The site on this single-stranded DNA-binding protein posed a mixed chemical problem. A helix and a strand offered greasy side chains and exposed backbone, flanked by charges of both signs, so a binder had to cover nonpolar surface while satisfying polar groups. The binder here was a nanobody, numbered sequentially along its chain. All structures and binding outcomes below are computational predictions, and none comes from an assay.

Target sequence: MSTIKNHVQLIGNVGQKPIITNLENDKKVARLSLATNENYKNNKGEKQTDTNWHSIVAWGKIEGIIEEFVYQGKKIGIAGKLKTRNYESKGGEKQYVTEIIVNEILLLKGNSNK

Starting nanobody: EVQLVESGGGLVQPGGSLRLSCAASGRTDGIFRMGWYRQAPGKGRELVAGIRASGRPTGYADSVKGRFTISRDNAKNTLYLQMNSLRPEDTAVYYCAFEKLEDYDDYYKIDDYWGQGTLVTVSS

Predicted complex (target, then binder):
Amino acid sequence: MSTIKNHVQLIGNVGQKPIITNLENDKKVARLSLATNENYKNNKGEKQTDTNWHSIVAWGKIEGIIEEFVYQGKKIGIAGKLKTRNYESKGGEKQYVTEIIVNEILLLKGNSNK
Amino acid sequence: EVQLVESGGGLVQPGGSLRLSCAASGRTDGIFRMGWYRQAPGKGRELVAGIRASGRPTGYADSVKGRFTISRDNAKNTLYLQMNSLRPEDTAVYYCAFEKLEDYDDYYKIDDYWGQGTLVTVSS
């Protein structure tokens, strides 16, 4: 019921190695990018791939799982919620970024795991 | 399935020490993180200390830093909590918890396993 307000589920491949940041009070945060691909044909019948990149943020238990098991290119499934934050660039301009705060992760297997 | 059994709790005077043990049995492959939690009467369960399967501590609660040490043996099947300079506020039921990477046909999932707890009472 509450998920229709703000809920995201994605399956994709991790971009670069996740970045783990140590914060005050022994807190850690994991950040990574996740690529999702959509295949389609253009007006000429040519196969195309539309890739969308998503900013993934995880705390607590999920952070630890990412730190231990998630690497560049790994296929994962995530569920979470969207959150937009802002920050100020060096030039003083307000910048917006939308992140997915993960509350569930699955470590997906490739074909060799069948 | 993993079974966890805590031991080493008991009654101790303030300033004293106890060493808690947590023995793991069953299918222990895939365990990657472990921790000690405690629950005082009428309170919620709180994390006391955590450690990775590699042996690197992941952190301590502020209330126990410098007094408690989490560790594990070379067999990786027993988790310890050395509690020094005990205070009455450390009185609680102490639980160990293990996180395991469970292998399914198409994916891996992380599951938690808990012991039944061991009582620590710090009283003069």
């Amino acid at each position: 019921m509450s998920t229709i307000k703000n809920h995201v589920q994605l399956i994709g491949n991790v971009g670069q190695k996740p970045i783990i940041t140590n914060l005050e009070n022994d807190k850690k945060v994991a950040r990574l990018s996740l690529a999702t691909n959509e295949n389609y044909k253009n007006n000429k019948g040519e196969k195309q791939t539309d890739t969308n990149w998503h900013s993934i943020v995880a705390w607590g238990k999920i952070e630890g799982i990412i730190e231990e098991f998630v690497y560049q290119g790994k296929k994962i499934g995530i569920a979470g919620k969207l959150k937009t934050r802002n920050y100020e660039s060096k030039g003083g301009e307000k910048q917006y970024v939308t992140e997915i705060i993960v509350n569930e992760i699955l470590l997906l297997k490739g074909n060799s795991n069948k | 399935e993993v079974q966890l059994v805590e031991s080493g709790g008991g009654l101790v005077q303030p300033g004293g020490s106890l060493r808690l043990s947590c023995a793991a049995s069953g299918r222990t492959d895939g365990i990657f993180r472990m921790g000690w939690y405690r629950q005082a009467p009428g309170k919620g369960r709180e994390l006391v200390a955590g450690i990775r399967a590699s042996g690197r501590p992941t952190g301590y609660a502020d209330s126990v830093k410098g007094r408690f040490t989490i560790s594990r043996d070379n067999a990786k099947n027993t988790l310890y909590l050395q509690m020094n300079s005990l205070r009455p506020e450390d009185t609680a039921v102490y639980y160990c918890a293990f996180e395991k990477l469970e292998d399914y046909d198409d994916y891996y999932k992380i599951d938690d396993y808990w012991g039944q707890g061991t009582l620590v009472t710090v009283s003069s």

In the starting model, the nanobody's CDR3 loop ran along the target's Leu106 to Lys109, while CDR1 and CDR2 met the helical stretch from Lys61 to Phe69. Each mutant was compared with the parent sequence, meaning the best design up to that point.

## D106E

D106E had no appreciable predicted effect on binding. This CDR3 position formed a backbone-to-backbone hydrogen bond with the target's Lys109 as either Asp or Glu, and such a bond need not depend on side-chain length. The binder's Glu99 stopped packing against the target's Lys61, at no evident cost.

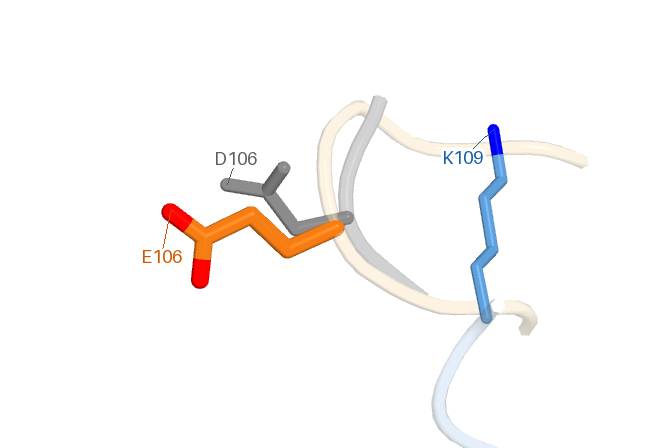
D106E beside the target's Lys109, with the old side chain gray, the new one orange and target residues blue. In every panel, a dashed line is a polar contact in that particular model; a bond that most other predictions lack is treated as absent in the text.

## Y107E

Y107E pushed predicted binding downward. Tyr107 in CDR3 had rested against the target's Leu106 and Leu108, whereas the glutamate could not be placed with confidence. A small, charged group is probably a poor replacement for an aromatic ring covering two leucines.

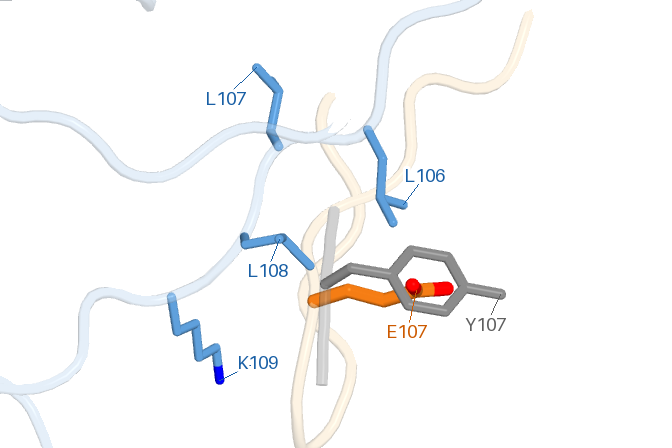
Y107E with the target's Leu106, Leu107, Leu108 and Lys109.

## Y104L

The sequence containing Y104L was predicted to bind about as tightly as the parent. Tyr104 in CDR3 had hydrogen-bonded to the target's Lys109 through its backbone, which suggests that the ring was dispensable. The leucine's position was uncertain, so whether that bond survived was unclear.

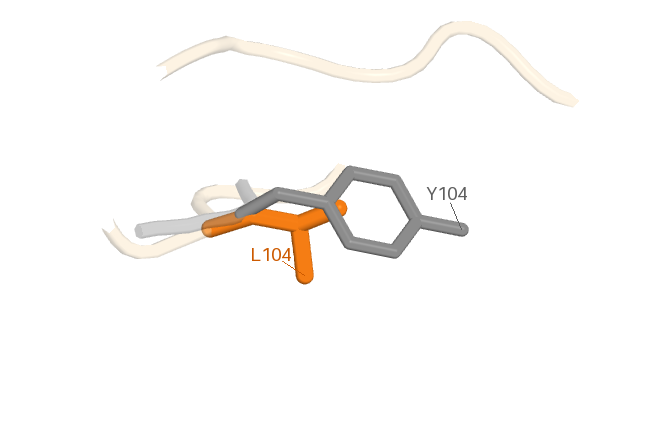
Y104L, with no target residue close enough to be drawn.

## D105L

D105L was neutral in the prediction. Both Asp and Leu at this CDR3 position only grazed the target's Lys109. The target's Lys61 lost a backbone hydrogen bond from the binder's Arg33 and its packing against the binder's Glu99, but neither loss showed in the outcome.

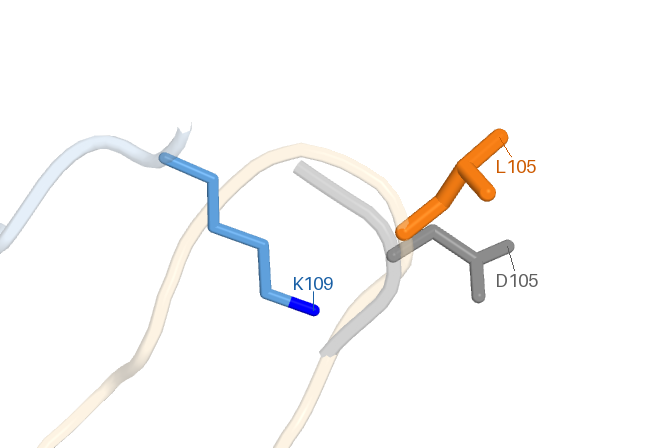
D105L near the target's Lys109.

## D103Y

D103Y lowered the modelled affinity. Asp103 in CDR3 had formed a salt bridge with the target's Lys109, and the tyrosine had no reliably modelled position. Removing the negative partner of that lysine was the likeliest cause.

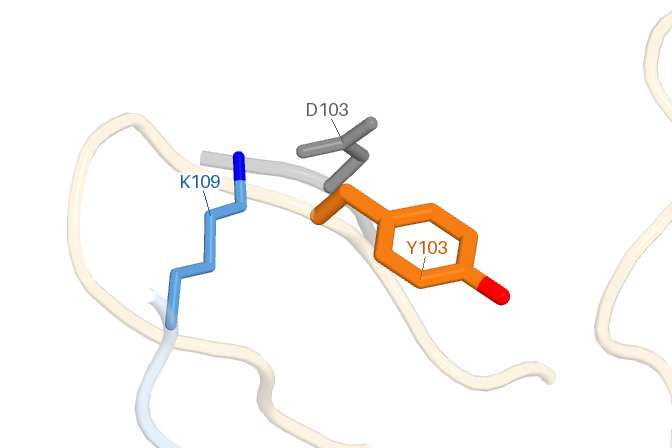
D103Y near the target's Lys109.

## I110V

The sequence containing I110V was predicted to bind far more tightly, and it became the parent. Ile110 in CDR3 had packed against the target's Ile65 and Leu107. Valine, one carbon smaller, kept only Ile65, and the binder's Glu99 also stopped packing against the target's Lys61.

These lost contacts did not explain the gain. One possibility is that the smaller side chain let the loop settle more comfortably between helix and strand.

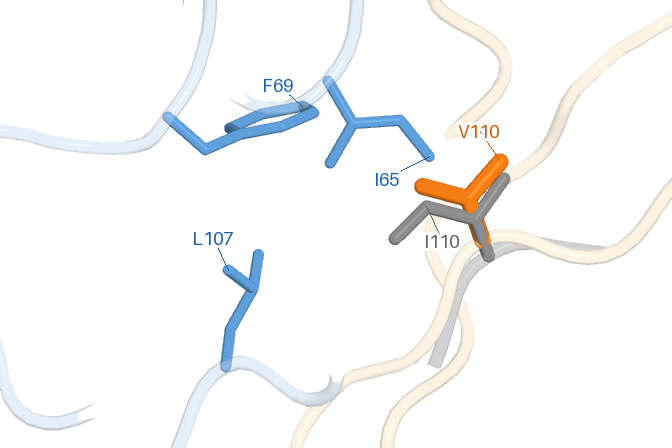
I110V with the target's Ile65, Phe69 and Leu107.

## D103M

D103M was computed to be unfavorable. Methionine merely brushed the target's Lys109 where aspartate had made a salt bridge, and the binder's Tyr108 lost its packing against the target's Leu107. Two different uncharged replacements had now fared worse, strengthening the inference that position 103 needed its negative charge.

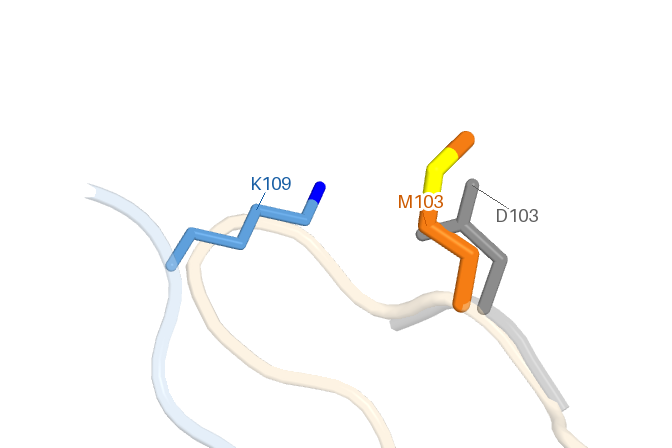
D103M near the target's Lys109.

## D106T

D106T moved predicted binding essentially nowhere. Threonine kept the backbone-to-backbone hydrogen bond with the target's Lys109, although the binder's Tyr104 lost its own bond to that residue. With Asp, Glu and Thr performing alike, position 106 appeared to contribute through its main chain, with no need for a charge.

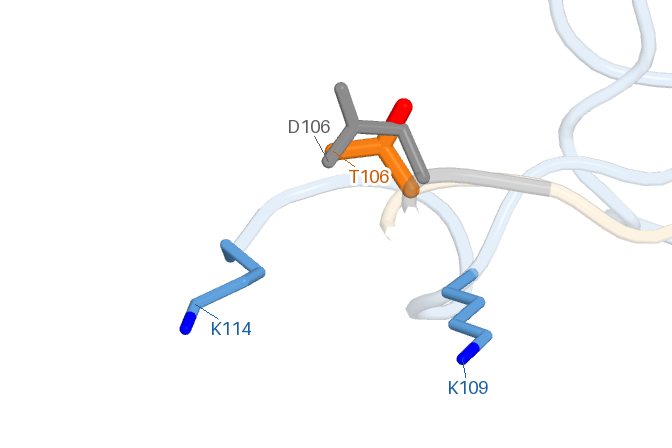
D106T with the target's Lys109 and Lys114.

## Y108F

With Y108F, the nanobody was expected to bind with much the same tightness. Like tyrosine, phenylalanine at this CDR3 position packed against the target's Leu107 and Lys109 and made a backbone-to-backbone hydrogen bond with Leu107. The hydroxyl therefore seemed unnecessary. The binder's Glu99 regained its packing against the target's Lys61, with no evident benefit.

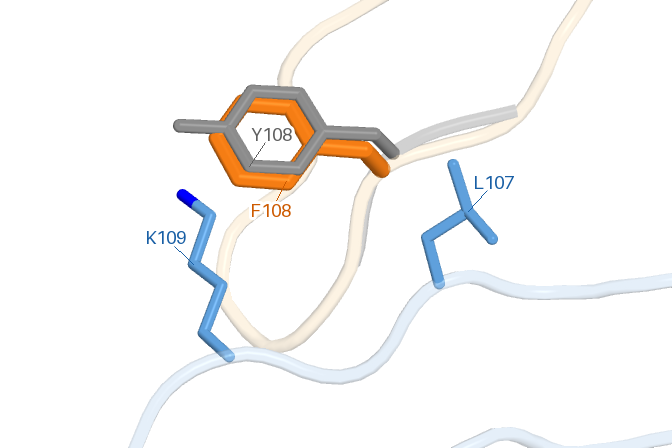
Y108F with the target's Leu107 and Lys109.

## F32W

F32W was favorable for predicted binding and was carried forward alongside I110V. In the parent, Phe32 of CDR1 lay against the target's Glu68 and Phe69. Tryptophan kept both and also reached Gly64 and Ile65. Glycine has no side chain and leaves an open patch on a helix, which the broader indole ring plausibly covered.

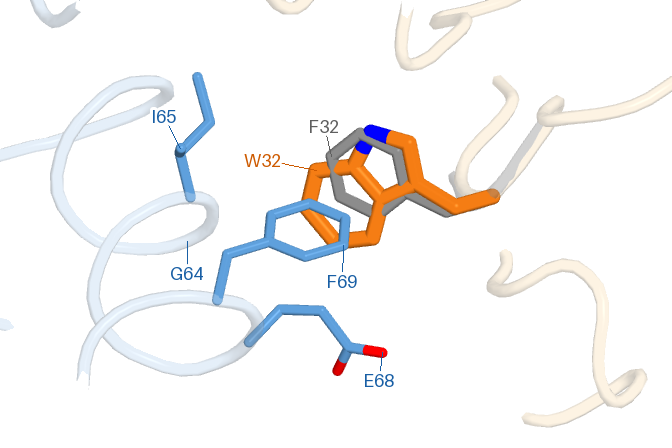
F32W with the target's Gly64, Ile65, Glu68 and Phe69.

## V110W

V110W drove predicted binding sharply downward. Tryptophan kept valine's contact with the target's Ile65 and added one with Lys61, while the binder's framework Asp62 came close to the like-charged Asp26 of the target. That repulsion may have contributed, but crowding would better fit the whole series at position 110: Val did best, and the larger Ile and Trp both did much worse.

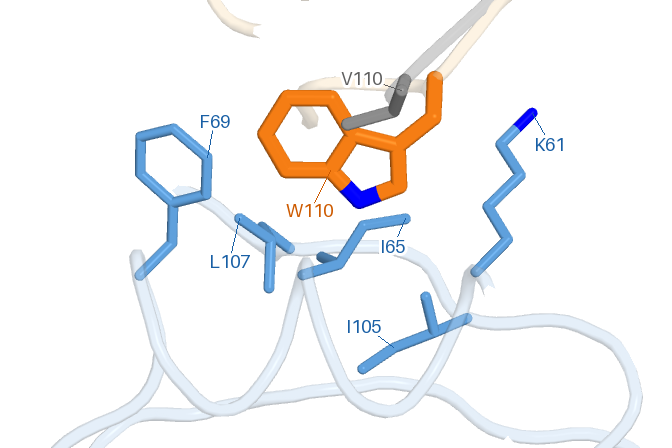
V110W with the target's Lys61, Ile65, Phe69, Ile105 and Leu107.

## E99D

The mutant carrying E99D matched the parent in predicted affinity. By now Glu99 in CDR3 made only glancing contact with the target's Lys61, as did the shorter aspartate, so there was probably little to lose. The binder's Arg33 gained packing against that lysine without shifting the outcome.

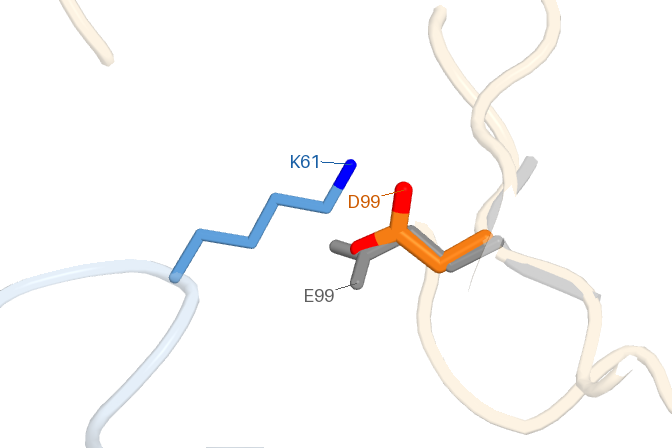
E99D near the target's Lys61.

## D105G

D105G was predicted to be favorable, and it joined the parent sequence. Aspartate had scarcely reached the target's Lys109, whereas glycine made a backbone hydrogen bond to it, and the neighboring binder residue Tyr104 gave up its own. Since leucine here had changed little, removing the charge was unlikely to be the whole explanation. Glycine allows backbone angles that other residues disfavor, and may have let the loop turn with less strain.

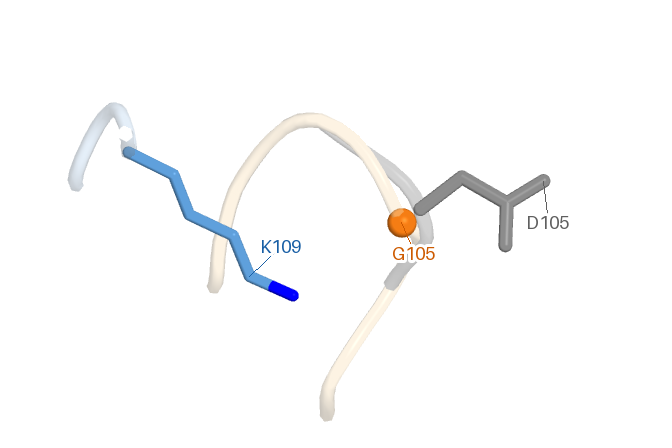
D105G beside the target's Lys109.

## R52K

R52K left modelled binding about where it was. Arginine and lysine at this CDR2 position each formed a salt bridge with the target's Glu68, so either positive group seemed adequate. No uncharged residue was tried, which left the value of the bridge itself untested.

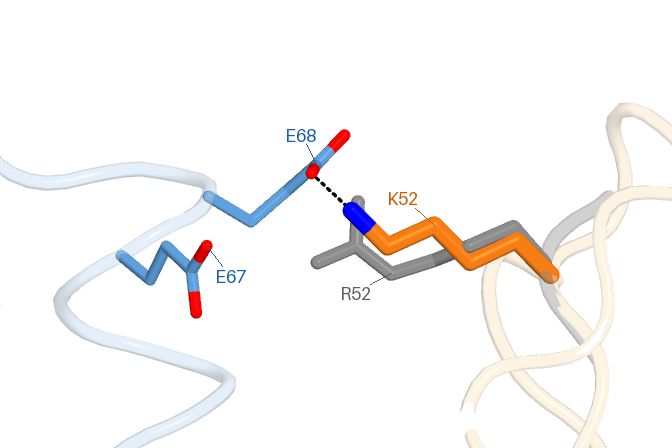
R52K with the target's Glu67 and Glu68.

## I31V

The sequence containing I31V was computed to bind with roughly unchanged tightness. Neither residue at this CDR1 position touched the target consistently. The same one-carbon trim that had mattered so much at position 110 did little here, presumably because it fell outside the contact surface.

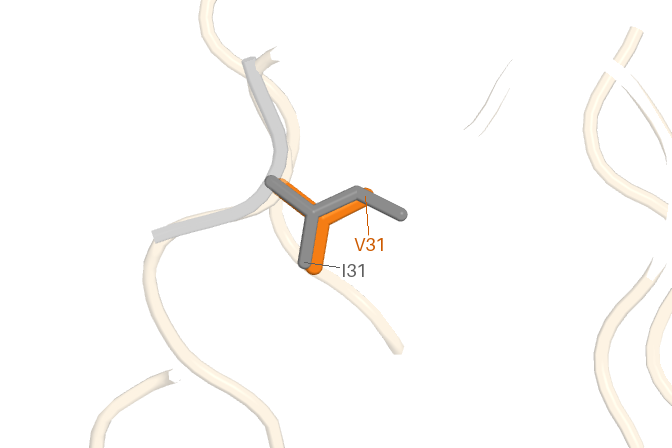
I31V, with no target residue near enough to be shown.

## A53S

A53S had no real effect on predicted affinity. Alanine at this CDR2 position made no lasting contact with the target, and serine's added hydroxyl found no steady partner there either.

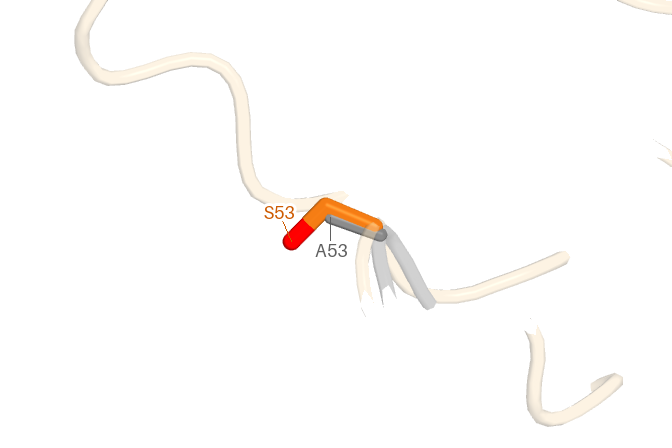
A53S, with no target residue within drawing range.

## K109L

K109L shifted predicted binding downward. The binder's own Lys109, in CDR3, had formed a salt bridge with the target's Glu104 while packing against the target's Leu106. Leucine preserved only the packing. Lysine probably suited this spot because its hydrocarbon stem could lie on the leucine while its charged tip reached the glutamate.

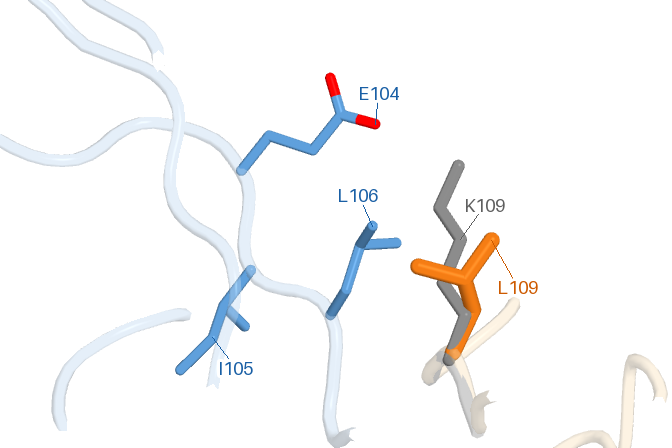
K109L with the target's Glu104, Ile105 and Leu106.

## The resulting design

The best design overall carried F32W/D105G/I110V. It was predicted to bind far better than the starting nanobody, although its modelled interface was only moderately confident.

Final nanobody: EVQLVESGGGLVQPGGSLRLSCAASGRTDGIWRMGWYRQAPGKGRELVAGIRASGRPTGYADSVKGRFTISRDNAKNTLYLQMNSLRPEDTAVYYCAFEKLEDYGDYYKVDDYWGQGTLVTVSS

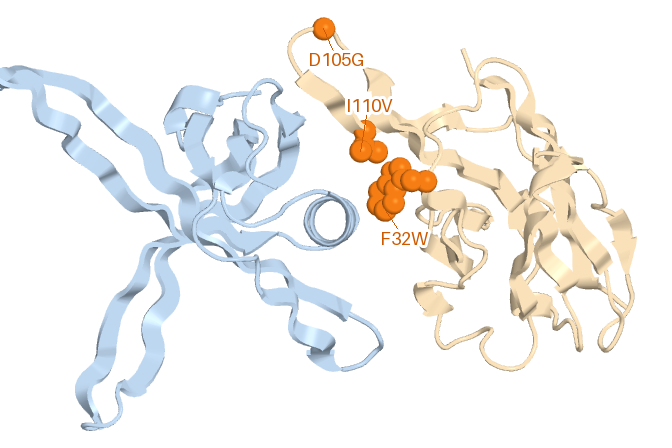
The whole final complex, with the target pale blue, the binder pale orange and side chains that differ from the start as orange spheres.

## What this target wants from a binder

Against the target's helix, the predictions favored a broad aromatic residue at binder position 32, spanning Gly64, Ile65, Glu68 and Phe69, and a compact hydrophobic residue at binder position 110, against Ile65. Size had to be judged locally, since tryptophan helped at the first position and hurt badly at the second.

Along the target's strand, they favored binder Tyr107 over the target's Leu106 and Leu108, while either Tyr or Phe served at binder position 108. Backbone hydrogen bonds from binder positions 105, 106 and 108 held the loop to the target, with glycine preferred at 105 and the side chain at 106 mattering little.

Two charge pairs appeared worth keeping: binder Asp103 with target Lys109, and binder Lys109 with target Glu104. A positive residue at binder position 52 paired with the target's Glu68. The final model also had salt bridges from binder Lys65 to target Asp26 and from binder Asp112 to target Lys61, and binder Leu101 lay on target Phe69, but these were never tested by substitution.

The changes to avoid, according to the predictions, were bulk at binder position 110, an acid in place of the ring at 107, and uncharged replacements at 103 or 109.